Biochemist: What is the target, and where does the binder sit?

Structural biologist: It is a DUF3795 domain-containing protein from a Candidatus Lokiarchaeota archaeon. The site spans helices and loops, mixing acidic side chains with nonpolar patches. All structures and effects here are computed, not measured.

Biochemist: The target sequence is: MDKNLDYRYDAYCGLYCGSCEMLKATKKNELEDVANWKSVGIEGAKCHGCKTNILYEHCRNCQLKKCAQDKNIDFCIECKEYPCLNLEEFRNNPDYPYHIEVYDNMQEIKKEGCNQWLNNQKQRWSCPSCGQEFMWYTLKCEKCGEHVSGYIRPKKKK

The starting 63-residue minibinder is: GPLSPREIKRRIRRALIERLRELIRENGGNPDYQELLRRAEEAPEHESLSFYIRILREIRRLQ

This is the structural model for those sequences.
Amino acid sequence: MDKNLDYRYDAYCGLYCGSCEMLKATKKNELEDVANWKSVGIEGAKCHGCKTNILYEHCRNCQLKKCAQDKNIDFCIECKEYPCLNLEEFRNNPDYPYHIEVYDNMQEIKKEGCNQWLNNQKQRWSCPSCGQEFMWYTLKCEKCGEHVSGYIRPKKKK
Amino acid sequence: GPLSPREIKRRIRRALIERLRELIRENGGNPDYQELLRRAEEAPEHESLSFYIRILREIRRLQ
Repeated sequence: MDKNLDYRYDAYCGLYCGSCEMLKATKKNELEDVANWKSVGIEGAKCHGCKTNILYEHCRNCQLKKCAQDKNIDFCIECKEYPCLNLEEFRNNPDYPYHIEVYDNMQEIKKEGCNQWLNNQKQRWSCPSCGQEFMWYTLKCEKCGEHVSGYIRPKKKK
Repeated sequence: GPLSPREIKRRIRRALIERLRELIRENGGNPDYQELLRRAEEAPEHESLSFYIRILREIRRLQ
């Protein structure tokens, strides 16, 4: 299994990749359970984080990532144009309600450093009652049933 | 294009239900498979990928 592959939980834009459904599934080897199921089709679904070479194909073409890489910066808050219009549109996209946290995350990274921020994010996405980690769209802890501070998954528009 | 997590989950759910129905037919209505089928069929739209993977792993343990 992929236990020795490097995972990165920080993103250029301020998202915490450790709470992403696709990264968590990759890390738990859950995608491997259905890898041979042609009816499911998991090609390009694995993810080790936005700053790695193994990332969910949807995120491979992220414009915020490409911009930061071109400028050779680790986080959008390092850019002189921060917060730019592209980041503002990303933050306020109603299809991804958890994006709203990126400005607070950027400020925390700047003030306390990335390693401390990552420790705080692990806590932020852990059930306060039992410690079970949860993902962006979790509203009730899967282990103990208590309320957790995830987001309501937006409905697909018709 | 890459499938969304929502679509991946829908496809896994569909495949599990189909497989569980086959197993029930092959095993005389085994109540363990019937309970797993109930869980998969009644799962709310927002259930996690891990929820369905746990059902799959239970099927493997029963075989």

That is our first baseline. If binder Ile8 is changed to Val, does it lose grip?

Structural biologist: Yes, its predicted grip loosens. Ile8, in helix 1, grazes target Met22, Val40 and Ala45. Val packs against target Met22 and Ile42, but binder Pro2 loses target Glu57 and His58. The smaller side chain may shift the binder's N-terminus unfavorably. Ile stays.

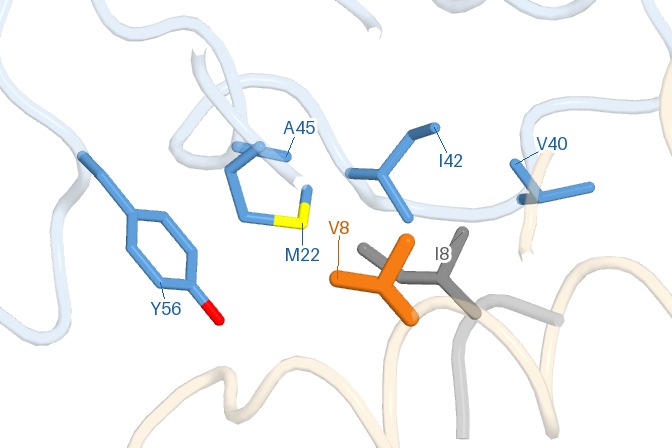
Ile8 to Val near target Met22, Val40 and Ile42, with the old side chain gray, the new one orange and target residues blue. Only one of the repeated predictions is pictured each time, with dashes for its possible hydrogen bonds; some don't hold up in repeat predictions, and the text doesn't count them.

Biochemist: What is the effect of Glu47 to Ala?

Structural biologist: Positive, in the prediction. This loop glutamate has no stable contact. Ala lies near target Glu21 and Glu142, while binder Ser48 gains a backbone hydrogen bond to target Glu142 and binder Leu49 meets target Ala25. Removing a negative charge probably lets the loop approach those acids. This becomes the baseline.

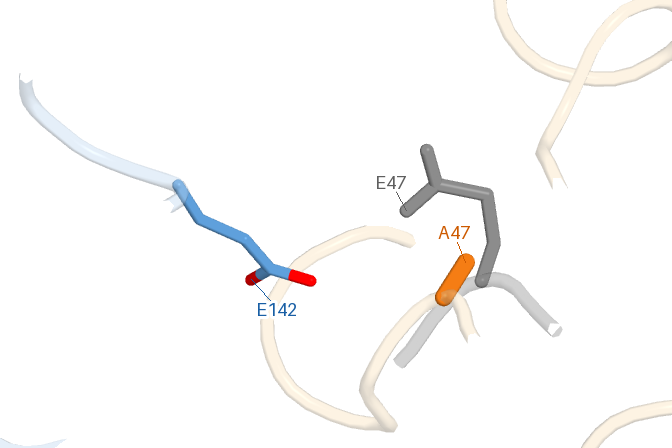
Glu47 to Ala beside target Glu142.

Biochemist: Is Lys9 to Glu with Ala47 to Gly an upgrade or a downgrade?

Structural biologist: A predicted downgrade, so both are dropped. Glu9 replaces a salt bridge to target Glu21 with like charges side by side. Gly47 only brushes target Arg153, and binder Ser48 loses its bond to target Glu142. Repulsion or a floppier loop could be responsible.

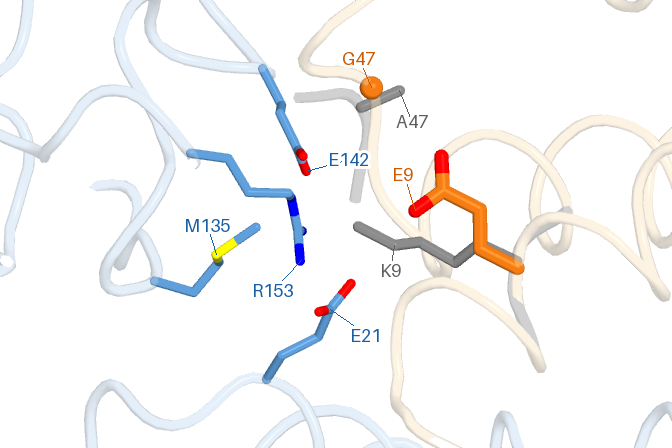
Lys9 to Glu and Ala47 to Gly, with target Glu21, Glu142 and Arg153.

Biochemist: After His46 to Phe, how does the mutant compare with the baseline?

Structural biologist: It is predicted to bind comparably. His46, in a loop, skims target Met135, whereas Phe rests on target Leu139. That nonpolar contact brings no evident gain, and His stays.

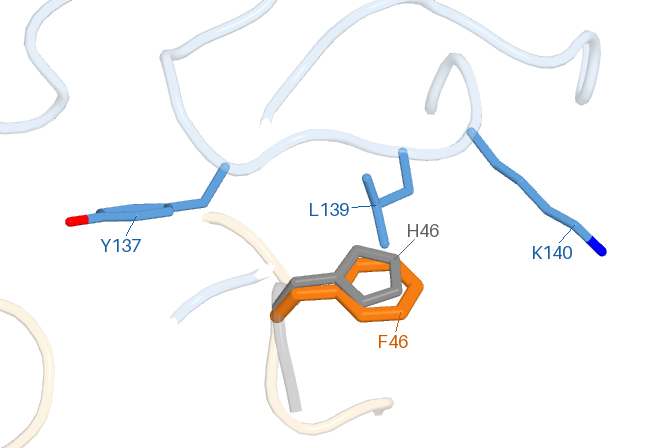
His46 to Phe near target Tyr137, Leu139 and Lys140.

Biochemist: Would Leu56 to Met loosen the grip?

Structural biologist: Yes, sharply, in the prediction. Leu56, in helix 3, sits against target Asp33 and Trp37. With Met, the binder cannot be placed reliably, so perhaps leucine's branched shape matters beyond its hydrophobicity. Leu stays.

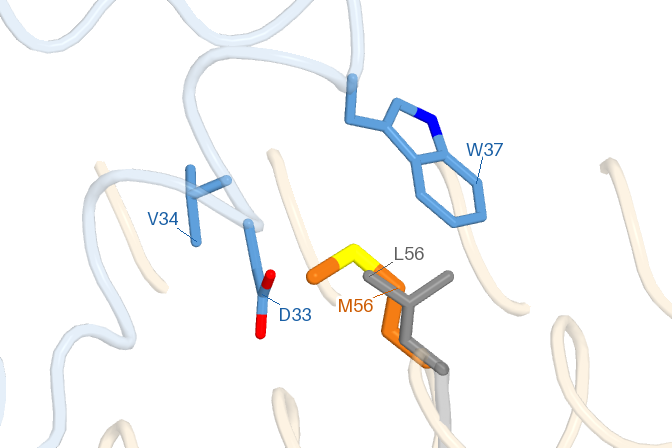
Leu56 to Met near target Asp33, Val34 and Trp37.

Biochemist: What does Ser50 to Asn do?

Structural biologist: The predicted effect is strongly negative. Ser50, in helix 3, hydrogen-bonds to target Lys28 and Glu30, and the mutant has no dependable binding position. Asn is polar too, but may be too large for that geometry. Ser stays.

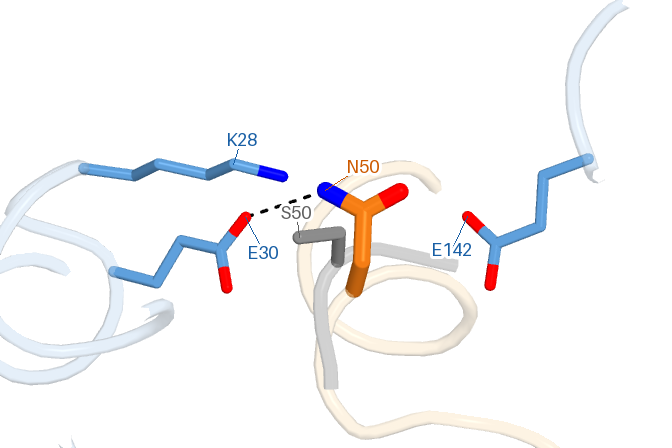
Ser50 to Asn near target Lys28 and Glu30.

Biochemist: Is Pro2 to Ala a step up or down?

Structural biologist: A predicted step up. Pro2, in the N-terminal loop, touches target Glu57. Ala adds target Gly44 and Tyr56, plus a backbone hydrogen bond to target Glu57, and binder Arg11 bonds to the backbone of target Val40. Losing the proline ring frees an amide hydrogen and relaxes the backbone, which may explain the gain. Ala2 joins the baseline.

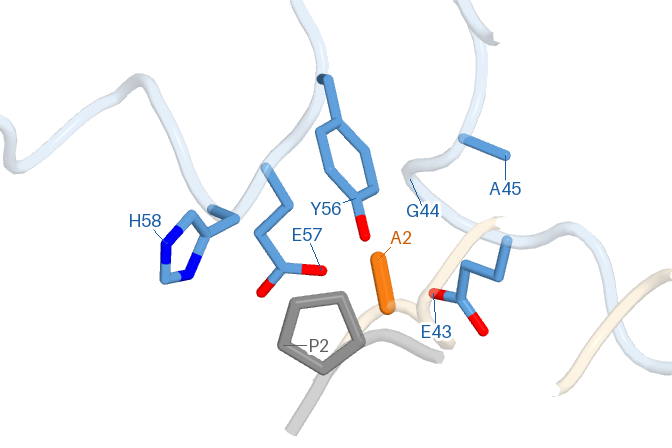
Pro2 to Ala with target Gly44, Tyr56 and Glu57.

Biochemist: How does Pro5 to Leu with Leu49 to Lys compare?

Structural biologist: It is predicted to bind far worse. Pro5, in helix 1, lies against target Met22 and Tyr56. Leu49, in helix 3, touches target Ala25 and makes a backbone hydrogen bond to target Glu21. The mutant yields no trustworthy complex. Added bulk or charge on nonpolar surfaces could be the cause, and neither substitution is kept.

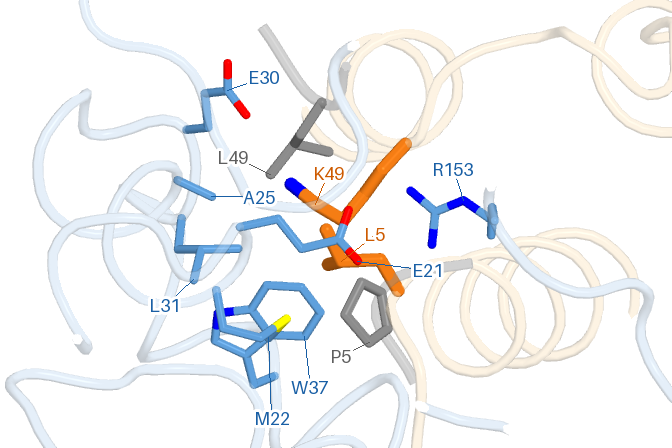
Pro5 to Leu and Leu49 to Lys near target Glu21, Met22 and Ala25.

Biochemist: Does Ile12 to Phe cost any grip?

Structural biologist: Yes, a great deal, as modelled. Ile12, in helix 1, fits against target Val34 and Val40. Phe trades target Val40 for Trp37, while binder Lys9 loses its salt bridge and binder Arg11 its bond to target Val40. The ring probably pushes the helix out of position. Ile stays.

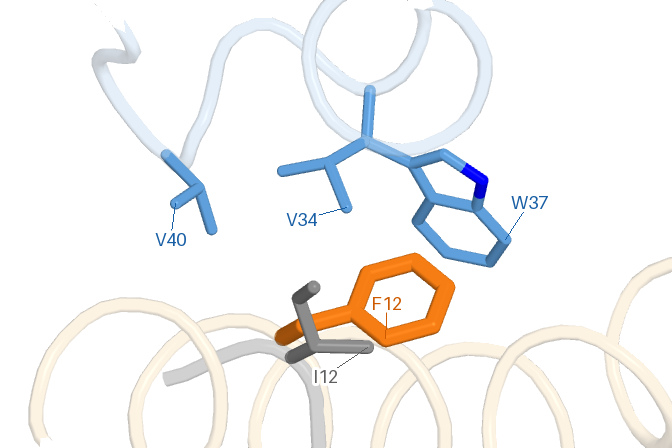
Ile12 to Phe among target Val34, Trp37 and Val40.

Biochemist: What is the effect of Arg6 to Tyr with Ala15 to Glu?

Structural biologist: Positive, by prediction. Both are in helix 1. Tyr6 still lies against target Arg153 without the like-charge pairing, though Arg6's bond to the backbone of target Pro154 goes. Glu15 keeps alanine's contact with target Trp37 and adds a hydrogen bond to target Ser39. Binder Arg19 now meets target Trp37, while binder Arg11 again loses its backbone bond. Either substitution could account for the gain, and both enter the baseline.

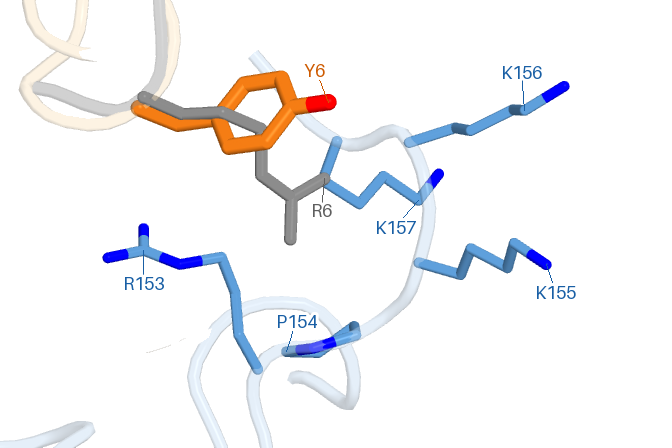
Arg6 to Tyr near target Arg153 and Pro154.

Biochemist: Is Ser4 to Lys an upgrade or a downgrade?

Structural biologist: Neither; the prediction is a sideways move. This loop serine grazes target Tyr56, and Lys reaches target His58 without apparent benefit. Ser stays.

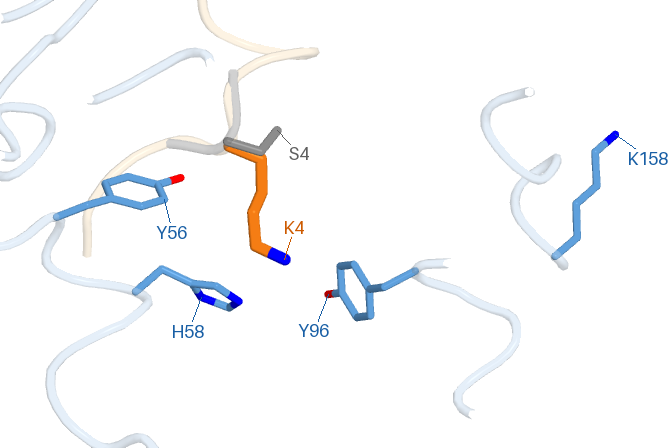
Ser4 to Lys near target Tyr56 and His58.

Biochemist: How does Arg19 to Leu compare with the baseline?

Structural biologist: Predicted binding is similar. Arg19, in helix 1, leans on target Trp37, while Leu finds no lasting partner. That contact seems dispensable, but the baseline keeps Arg.

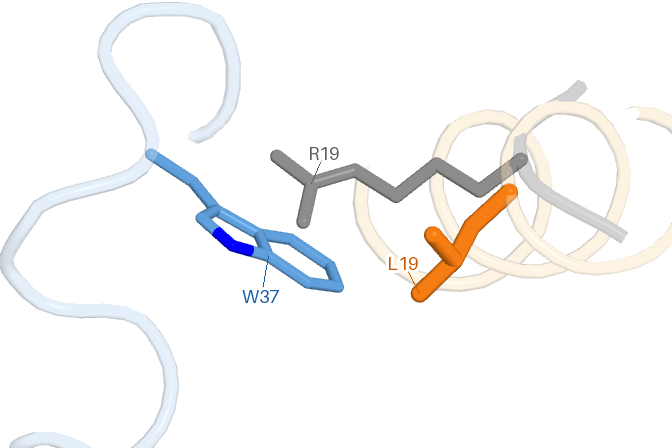
Arg19 to Leu beside target Trp37.

Biochemist: Would Leu3 to Asp weaken the hold?

Structural biologist: Yes, the predicted hold weakens. Leu3 packs against target Gly41, and Asp swaps that for a bond between their backbones, keeping the backbone bond to target Tyr56. Binder Ala2 gains target Glu43 and Ala45 but loses its packing on target Glu57. A small charged side chain may cover this loop poorly. Leu stays.

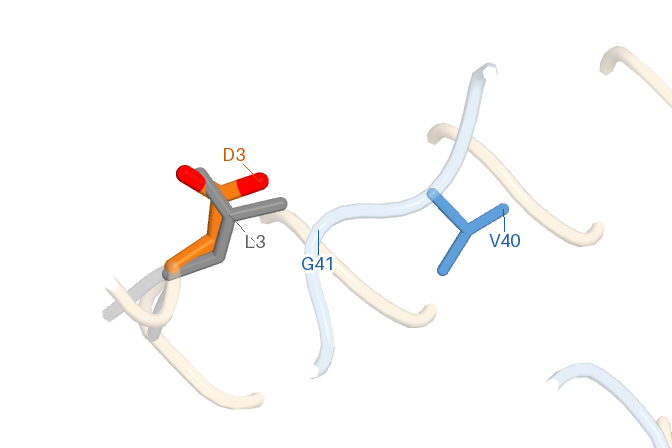
Leu3 to Asp near target Val40 and Gly41.

Biochemist: What is the effect of Arg54 to Tyr?

Structural biologist: Neutral, as computed. Arg54, in helix 3, forms a salt bridge with target Glu142, and Tyr has no consistent contact. The bridge apparently adds little. The baseline stands.

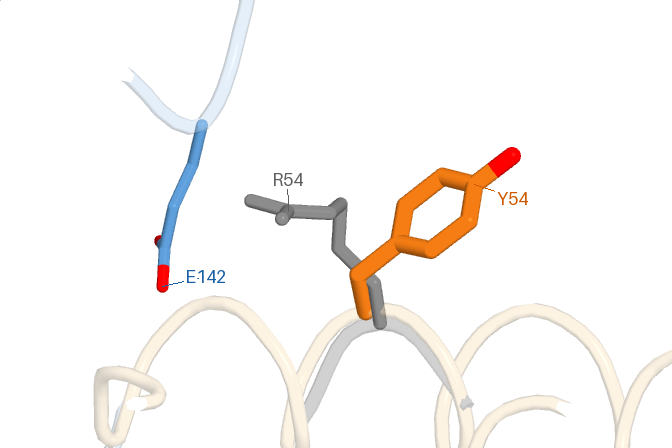
Arg54 to Tyr beside target Glu142.

Biochemist: Is Gly1 to Ser a step up or down?

Structural biologist: Neither, in the prediction. At the tip of the chain, both merely brush target Glu57. Gly stays.

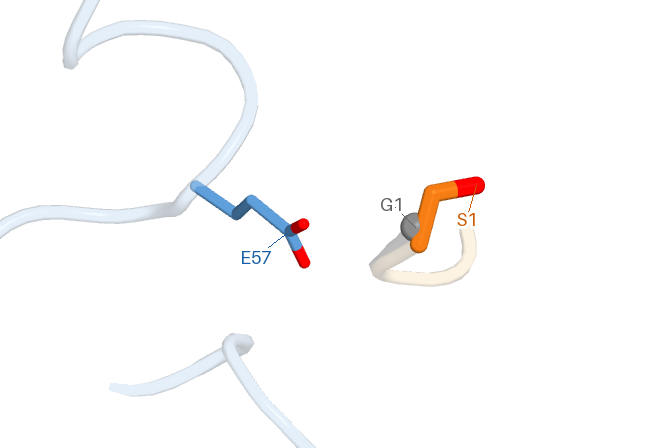
Gly1 to Ser beside target Glu57.

Biochemist: And how does Arg19 to Pro compare?

Structural biologist: Predicted binding is far worse. Where Arg rests on target Trp37, Pro leaves no credible docked structure. Since Leu gives up that contact harmlessly, the likelier cause is proline disrupting helix 1. It is dropped.

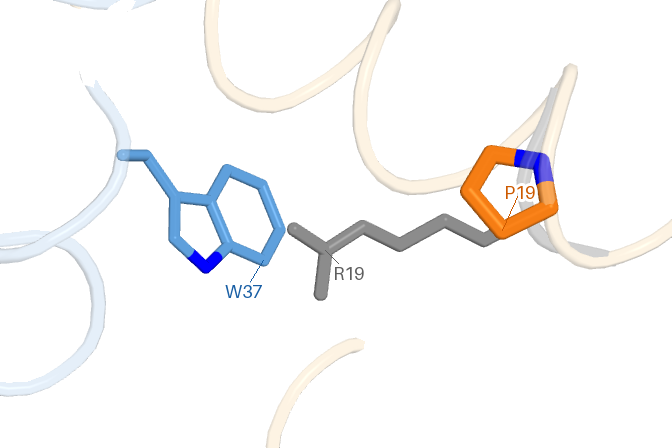
Arg19 to Pro near target Trp37, with the mutant laid onto the baseline's pose.

Biochemist: With Lys9 to Tyr and Leu56 to Asp, does the binder lose grip?

Structural biologist: Yes, its predicted grip loosens greatly. Tyr9 meets target Arg153 but forfeits the salt bridge to target Glu21. Asp56 keeps target Trp37 but loses target Asp33, which may repel it. Binder Ser48, Leu49 and Arg60 also lose hydrogen bonds. The two substitutions cannot be weighed separately, and neither is kept.

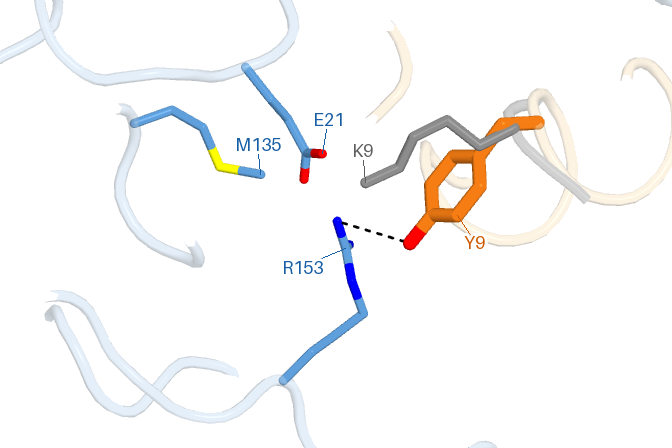
Lys9 to Tyr near target Glu21 and Arg153.

Biochemist: What comes of Arg19 to Glu with His46 to Asn?

Structural biologist: Neutral, as predicted. Glu19 reduces the contact with target Trp37 to a graze. Asn46 replaces histidine's glancing contacts with a hydrogen bond to the backbone of target Tyr137. Both effects may be small, or they may cancel. The baseline holds.

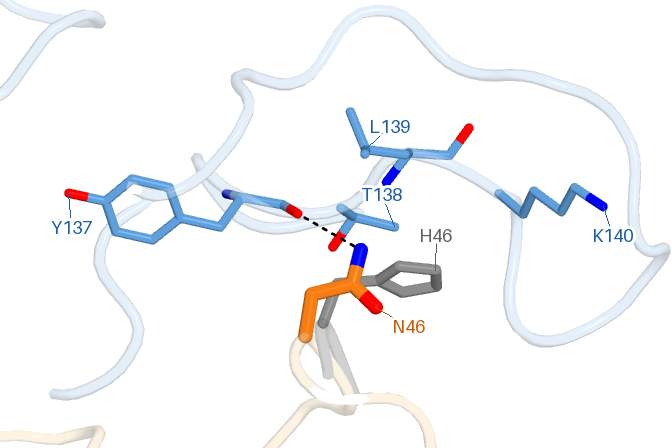
His46 to Asn near target Tyr137, Leu139 and Lys140.

Biochemist: Is Leu3 to His an upgrade or a downgrade?

Structural biologist: Neither; it is modelled as a sideways move. Like Leu, His packs against target Gly41 and keeps the backbone bond to target Tyr56. Given the Asp result, size and lack of negative charge may matter more here than hydrophobicity. Leu stays.

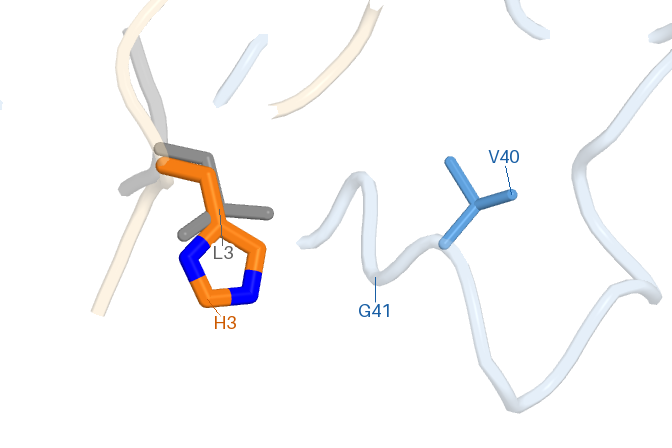
Leu3 to His near target Val40 and Gly41.

Biochemist: Which design comes out best overall?

Structural biologist: The one carrying Pro2 to Ala, Arg6 to Tyr, Ala15 to Glu and Glu47 to Ala. It is predicted to bind far better than the start, with a confidently modelled interface.

Its sequence is: GALSPYEIKRRIRRELIERLRELIRENGGNPDYQELLRRAEEAPEHASLSFYIRILREIRRLQ

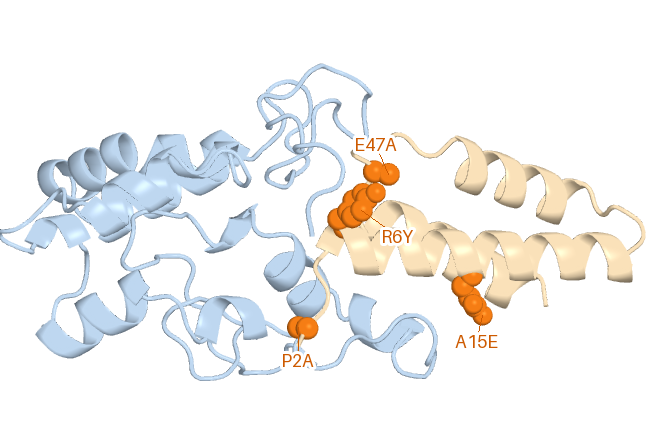
The final complex, with the target pale blue, the binder pale orange and side chains that differ from the start as orange spheres.

Biochemist: So what does this target want from a binder?

Structural biologist: The predictions favor closely fitting aliphatic side chains: binder Ile8 on target Met22, Ile12 on target Val34 and Val40, and Leu56 on target Trp37. They favor a small hydrogen bonder, Ser50, at target Lys28 and Glu30, and Ala2 with its backbone available to target Glu57.

Charges should suit their surroundings. The favored design has Lys9 facing target Glu21, neutral Ala47 near target Glu21 and Glu142, and Arg57 and Arg60 at target Asp33, though those arginines are untested. Tyr6 at target Arg153 and Glu15 at target Ser39 are supported only as a pair. Binder positions 1, 4, 46 and 54 tolerate the changes tried, as does 19, apart from proline.

The predictions disfavor acids at binder positions 3 and 47, proline in the middle of helix 1, changing Pro5 and Leu49 together, and even modest reshaping at positions 8, 12, 50 and 56.